A lone phenylalanine, between two prolines and a closing Thr-Gly-Gly, marks the C-terminal tail of molybdenum cofactor biosynthesis protein D, the small subunit of molybdopterin converting factor. This Synechococcales protein was the target of a nanobody. All structures and outcomes described here were computed, and none was measured in an assay.

Target sequence: MLRVLLFASLRERAGWEERTLPLPSESPTARQVWEGLHLGPLLGISIAVNQQLVDADQRLKAGDELAFLPPFTGG

Starting nanobody: EVQLVESGGGLVQPGRSLTLSCAASGFTISDTLNGWYRQAPGKQRELVAAIDDSRTFYADSVKGRFTISRDNAKNSIYLQMNSLRPEDTALYYCAAKDYTSPGKGYWGQGTQVTVSS

This is the structural model for those sequences.
Amino acid sequence: MLRVLLFASLRERAGWEERTLPLPSESPTARQVWEGLHLGPLLGISIAVNQQLVDADQRLKAGDELAFLPPFTGG
Amino acid sequence: EVQLVESGGGLVQPGRSLTLSCAASGFTISDTLNGWYRQAPGKQRELVAAIDDSRTFYADSVKGRFTISRDNAKNSIYLQMNSLRPEDTALYYCAAKDYTSPGKGYWGQGTQVTVSS
């Protein structure tokens, strides 16, 4: 199971801020998890696993905390 | 008017420490996601640390050496930088993003950190 966290404006876009989700595969990437959330393109999104910023190709395992942060630009 | 003003940059030797400060005015930092970005010459701006009420986040290159914090009473965000290395040389920006949709982002002007022998 993954703990998936959404921050700032991503919470309003999704309508939730935290969910526990099953892994979509044995070793999914953060990109693959994001795509399964159907929240739009990953462009500009910052990603953290266990509070460490990572790229979208970071592999995940059971028990990981996966956070998505919006870009600080925009309005 | 909203403003973020960074200070505390400078020229330091490798292995030394600096504390960056970011004073916010015109909004309340506790209602935002806050971060520190840096940009070295010829490189893209990168997020090195972020904080909200519940979590801190760090880039791998700075984890264990940098600490982000904030002081809500002073409406200020800090970056404690320990064990500085030449590759930490960059212009450091404070940033904030409010939680509304589409969410407003705010940036400071930056403070220069140079780590050199």

Numbering is sequential along each chain, and mutations always refer to the binder. Initially, binder Leu33, Tyr37, Leu47, Ala95, Lys97 and Trp107 surrounded that phenylalanine, target Phe72, while binder Phe57 lay across the target's sheet. Each round began from the best design so far, the parent.

Leu33Phe + Gly105Met, the first round, gave a poorer predicted binder. Leu33 had touched target Ala8, Leu69, Pro70 and Phe72, and Gly105 had shared a backbone hydrogen bond with target Gly74. The variant could not be placed reliably, so crowding by either larger side chain remained a conjecture.

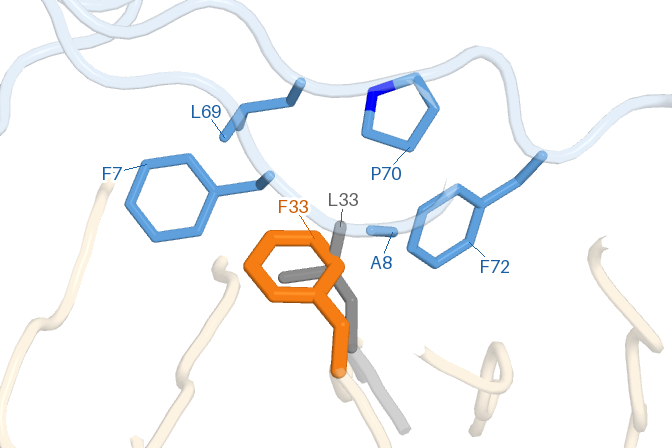
Leu33Phe beside target Ala8, Leu69, Pro70 and Phe72, with the old side chain gray, the new one orange and target residues blue. The close-ups each come from a single predicted structure, whose polar contacts are dashed; some don't hold up in repeat predictions, and the text doesn't count them.

With Arg55Tyr + Gly105Ser, predicted binding was stronger, and the variant became the parent. Arg55 had formed a salt bridge with target Glu65 but lay near the like-charged target Arg3. Tyrosine rested against target Leu5 and Phe7, plausibly suiting this hydrophobic patch without the repulsion. Ser105 only grazed the tail, and the backbone bond to target Gly74 was lost.

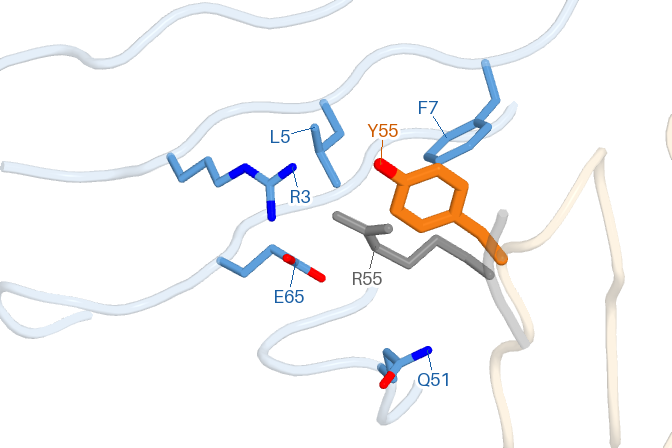
Arg55Tyr among target Arg3, Leu5, Phe7 and Glu65.

Tyr55His + Phe57Trp was predicted to be strongly deleterious. No dependable complex emerged. In the parent, Phe57 contacted target Phe7, Ala48, Gln51, Leu53, Ala67 and Leu69, a setting that may have been too snug for an indole, although histidine could also have weakened the neighboring packing.

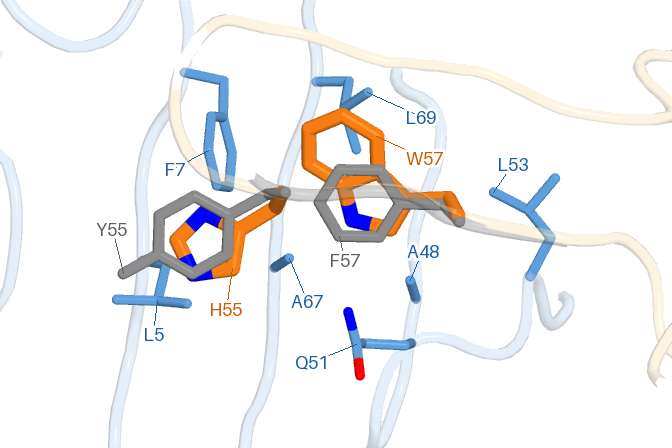
Tyr55His + Phe57Trp laid onto the parent's pose, with target Leu5, Phe7, Leu53 and Leu69.

Ser54Asp + Lys97Arg was computed to be favorable and was carried forward. Arg97 kept the lysine's hydrogen bond to the backbone of target Pro71 and added one to target Ser9, while binder Trp107 gained contact with target Gly75. Position 54 had no persistent partner, making the longer, multidentate arginine the likelier contributor, though it was not tested alone.

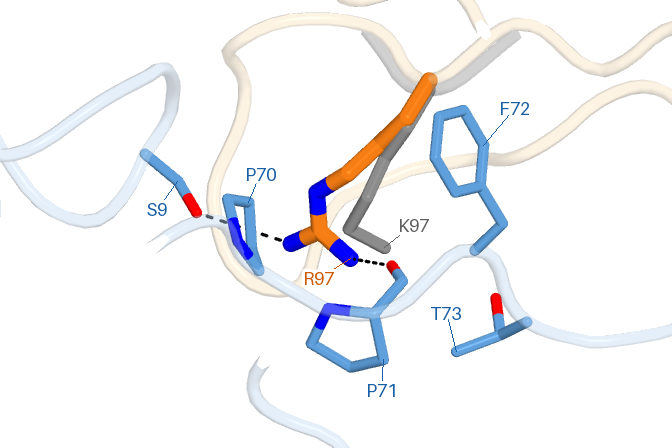
Lys97Arg with target Ser9, Pro70, Pro71 and Phe72.

Ser30Gly + Asp53Glu was predicted to be neutral, and the parent was retained. Position 30 made no lasting contact, and either acid at 53 paired with target Arg11.

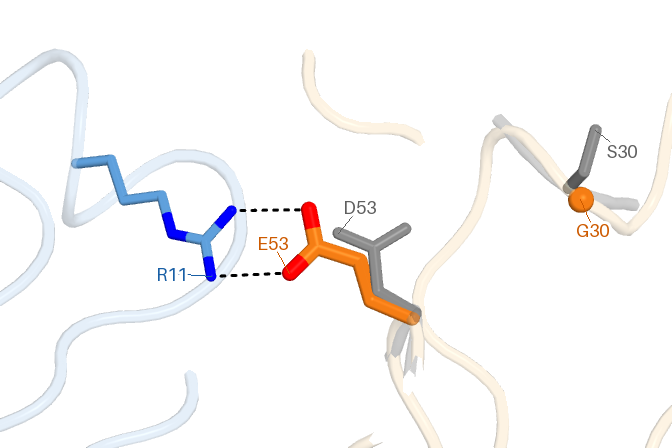
Ser30Gly + Asp53Glu with target Arg11.

Computed binding went down with Tyr55Arg + Tyr99Thr. Arginine again met both the attraction of target Glu65 and the repulsion of target Arg3. Thr99 kept contact with target Ala8 and added a backbone hydrogen bond to target Ser9. Polar contacts also appeared elsewhere, but apparently did not compensate for replacing the two rings.

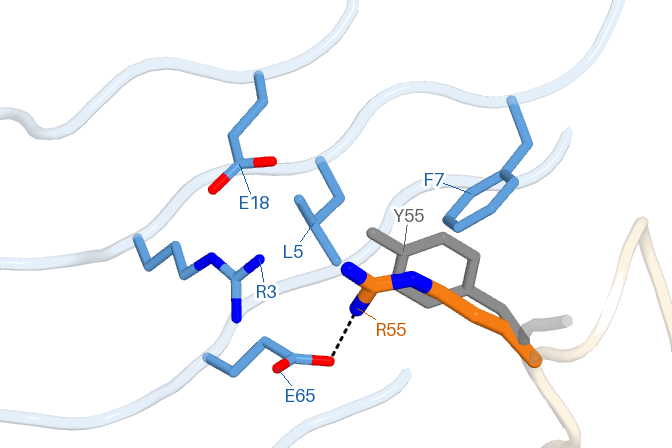
Tyr55Arg near target Arg3, Leu5, Phe7 and Glu65.

Ala50Ile + Ser105His was computed to be unfavorable. Ile50 reached target Leu69 more fully than alanine, and His105 bonded to the tail's backbone but lacked serine's bond to the side chain of target Thr73. Binder Trp107 also lost its hydrogen bond to that residue's backbone, and binder Asp53 its salt bridge, suggesting that the added bulk disturbed nearby contacts.

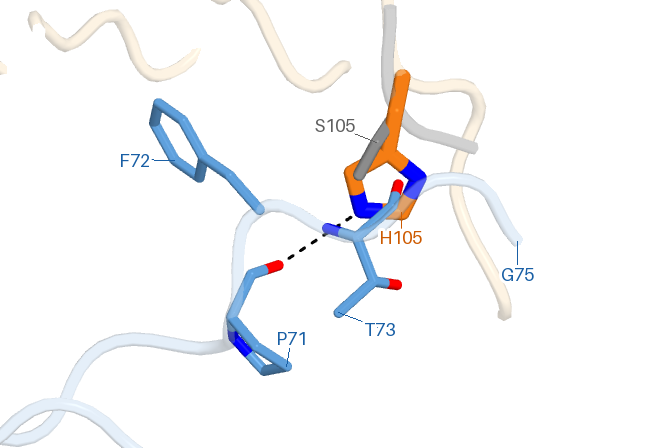
Ser105His alongside target Pro71, Phe72 and Thr73.

Predicted binding was weaker after Leu33Ile + Tyr99Glu. The β-branched isoleucine held target Leu69 and Phe72 but no longer reached target Ala8 or Pro70, so shape may have mattered as much as hydrophobicity. Glu99 gained the backbone bond to target Ser9, yet could have carried a cost of its own.

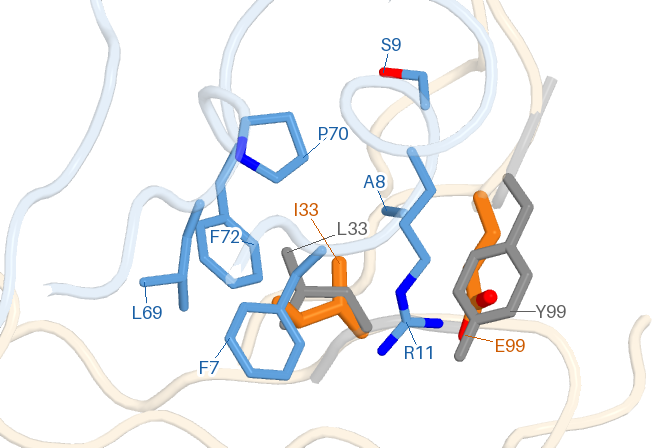
Leu33Ile + Tyr99Glu with target Ala8, Ser9, Leu69, Pro70 and Phe72.

Asp52Ile + Tyr55Arg left computed binding essentially unchanged and was not kept. Ile52 touched target Ala8 as well as Phe7, while binder Leu33 lost its contact with that alanine, and Arg55 resumed its mixed electrostatics. Either isoleucine offset a penalty, or arginine at 55 cost little by itself.

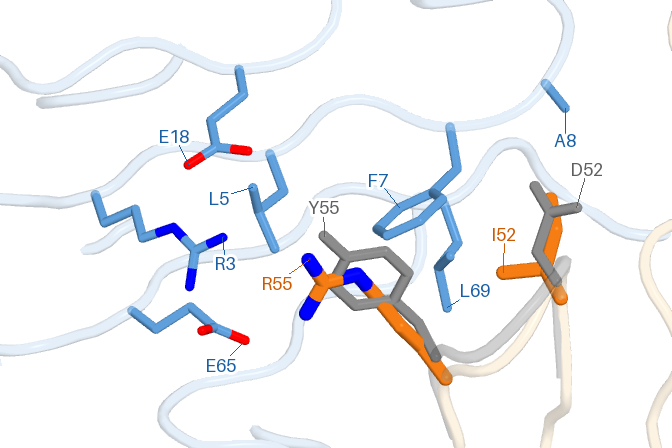
Asp52Ile + Tyr55Arg near target Arg3, Phe7, Ala8 and Glu65.

Tyr99Leu + Thr100Asp yielded a better predicted binder, which replaced the parent. Leu99 stayed against target Ala8 and formed the backbone bond to target Ser9, and binder Ser101 gained hydrogen bonds to target Glu12. The salt bridge to target Arg11 passed from binder Asp53 to Asp52. Asp100 lay near the like charge of target Glu12, a cost perhaps outweighed by a better seated CDR3. The Ser9 bond alone was no explanation, having also appeared in poorer variants.

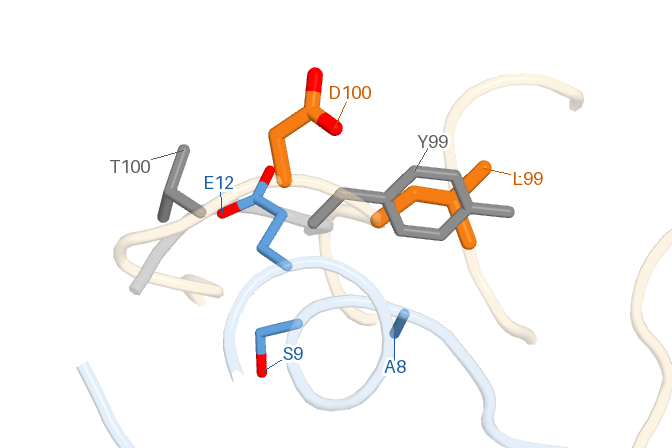
Tyr99Leu + Thr100Asp facing target Ala8, Ser9 and Glu12.

Computed binding fell sharply with Thr56Leu + Ala96Leu. Thr56 had hydrogen-bonded to target Gln51 through both backbone and side chain, whereas leucine, lacking a hydroxyl, scarcely met it. Leu96 remained marginal to target Phe72, and binder Leu99 lost its bond to target Ser9, possibly because CDR3 had shifted.

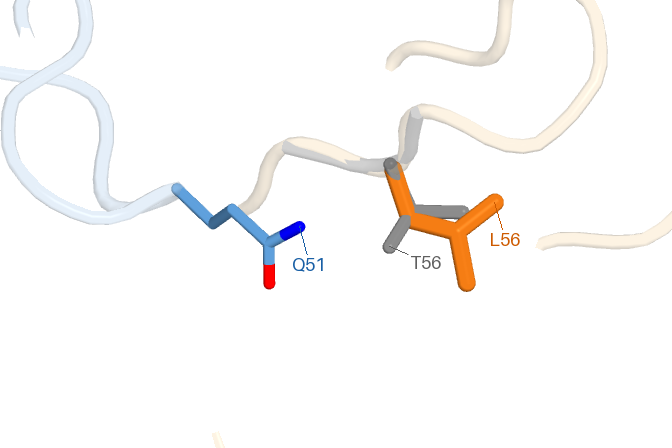
Thr56Leu beside target Gln51.

Asp52Ile + Asp53Glu made no appreciable difference to predicted binding, and the parent stood. Ile52 preserved the contact with target Phe7, while Glu53 took over the salt bridge to target Arg11.

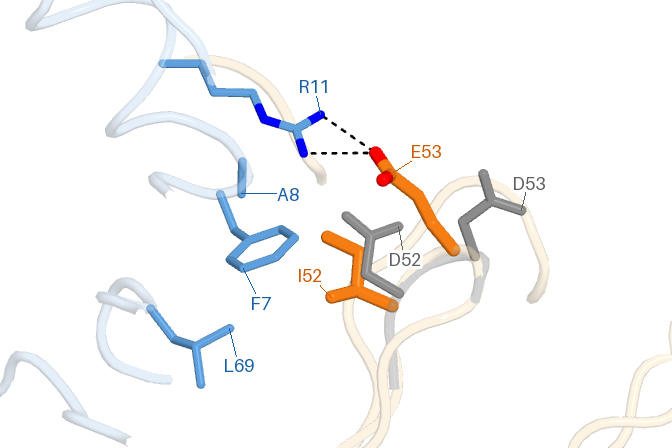
Asp52Ile + Asp53Glu with target Phe7, Ala8 and Arg11.

Asp31Glu + Asp52Ile was likewise computed to be neutral and was set aside. Neither acid at 31 engaged the target consistently. This time nothing replaced the salt bridge from Asp52 to target Arg11, which suggested that it was dispensable.

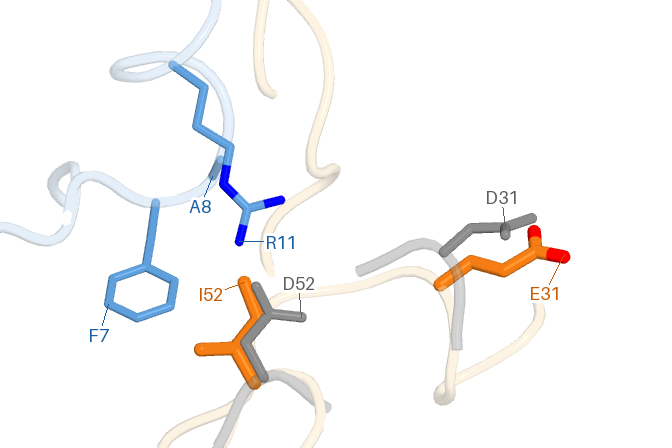
Asp31Glu + Asp52Ile with target Phe7, Ala8 and Arg11.

Gly35Phe + Ala96Leu produced a far poorer predicted binder. Both small residues had lain at the fringe of target Phe72, and the variant had no trustworthy placement. Large side chains may have obstructed the pocket for that ring or strained the nanobody itself.

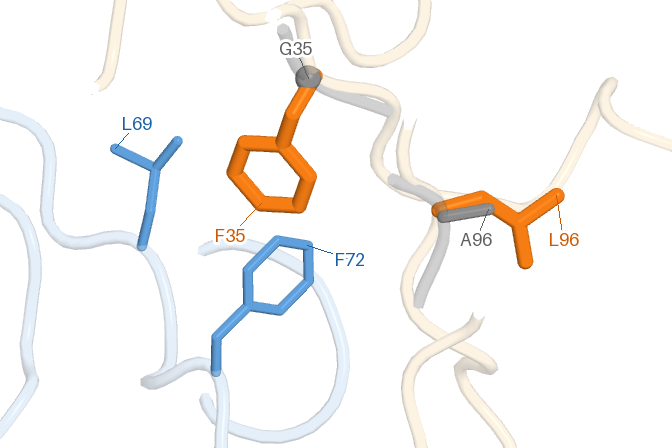
Gly35Phe + Ala96Leu near target Leu69 and Phe72.

With Ala95Ile + Asp98Leu, predicted binding was much weaker. Ile95 still contacted target Phe72, but the ring gained binder Leu47 as a neighbor and lost binder Ser105, as though displaced. Leu98 made no stable contact, and binder Ser101 lost a hydrogen bond to target Glu12. Either mutation could have distorted CDR3.

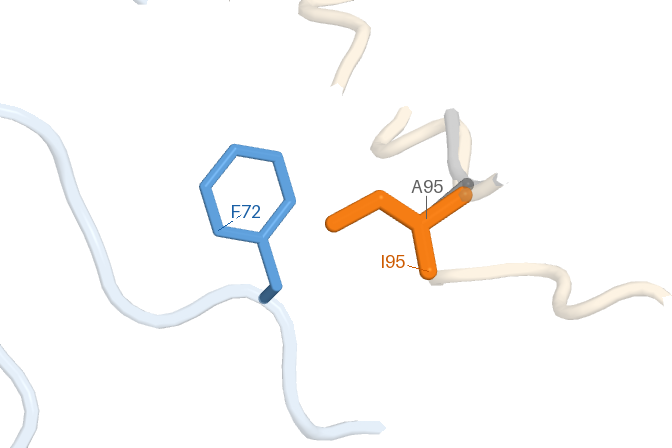
Ala95Ile beside target Phe72.

Ala50Met + Leu99His was predicted to be beneficial and supplied the next parent. Where alanine had only brushed target Leu69, the flexible methionine lay against both target Leu69 and Phe72, plausibly filling spare room; isoleucine had earlier reached only the former. His99 preserved the contacts with target Ala8 and Ser9, and binder Asp52 lost its salt bridge.

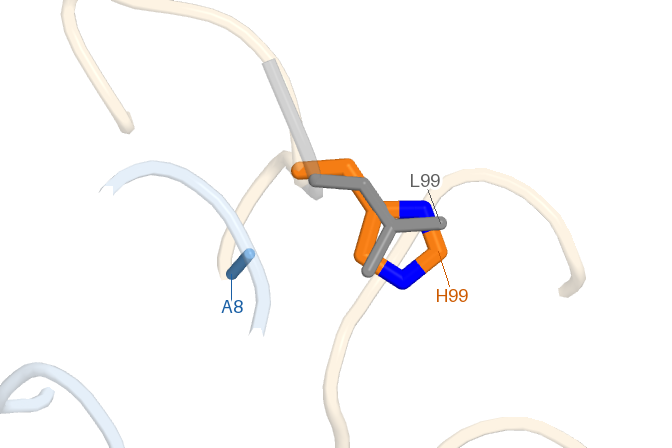
Leu99His beside target Ala8.

Met50Ala + Arg97Lys was computed to be highly unfavorable. These reversions removed methionine's hydrophobic packing and arginine's bond to target Ser9. Hydrogen bonds from binder Arg45 to target Gly75 and from binder Ser101 to target Glu12 also disappeared. The result supported the pair without separating their contributions.

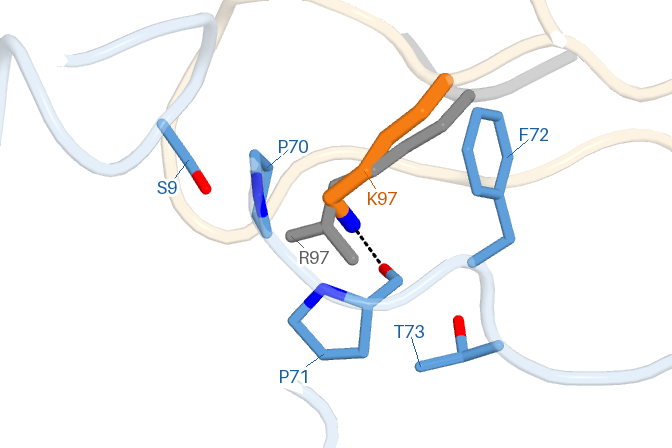
Arg97Lys with target Ser9, Pro70, Pro71 and Phe72.

Gly35Trp + Ser105Val lowered computed binding greatly. Trp35 reached target Phe72, but binder Ala95 lost contact with the ring and binder Arg97 lost its bond to target Ser9, consistent with an overfilled pocket. Valine, which has no hydroxyl, gave up serine's hydrogen bonds to target Thr73.

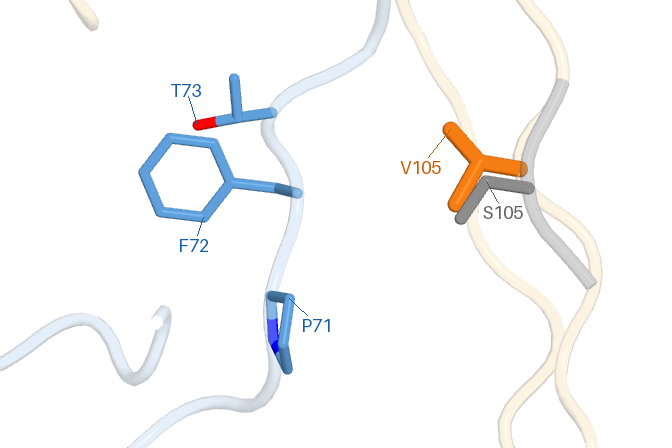
Ser105Val alongside target Pro71, Phe72 and Thr73.

The best design overall came from the Ala50Met + Leu99His round and was a far better predicted binder than the starting nanobody, with a confidently modelled interface. Relative to the start, it carried Ala50Met + Ser54Asp + Arg55Tyr + Lys97Arg + Tyr99His + Thr100Asp + Gly105Ser.

Final nanobody: EVQLVESGGGLVQPGRSLTLSCAASGFTISDTLNGWYRQAPGKQRELVAMIDDDYTFYADSVKGRFTISRDNAKNSIYLQMNSLRPEDTALYYCAARDHDSPGKSYWGQGTQVTVSS

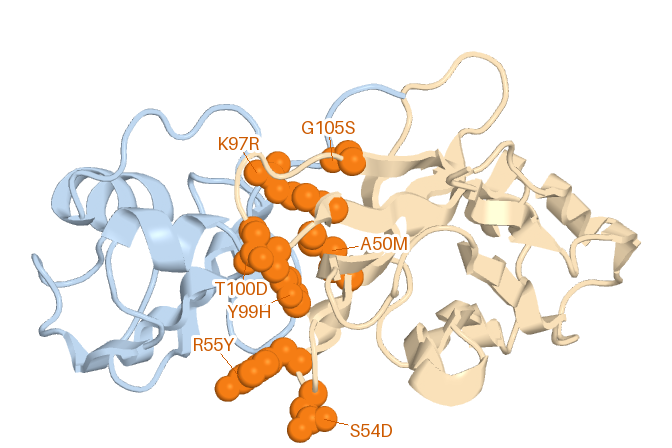
The final complex, with the target pale blue, the binder pale orange and side chains that differ from the start as orange spheres.

Taken together, the predictions favored a close-fitting hydrophobic pocket for target Phe72, lined by binder Leu33, Tyr37, Met50, Ala95 and Trp107. At its rim they favored arginine at 97, bridging target Ser9 and Pro71, and a small hydroxyl side chain at 105 for target Thr73. On the target's sheet, the preferred designs used the binder's aromatic Tyr55 and Phe57, while binder Thr56, Tyr58 and Asp60 offered hydrogen bonds to the target loop from Gln51 to Leu53. Leucine or histidine at binder position 99 suited target Ala8, with binder Ser101 engaging target Glu12.

The predictions were largely indifferent to the changes tried at binder positions 30, 31, 52 and 53, including loss of the salt bridge to target Arg11. They disfavored variants that enlarged binder Gly35, Ala95 or Ala96, replaced Leu33 or Phe57, or removed the hydroxyl at 56 or 105. Because every round paired two mutations, these single-position preferences remain inferences.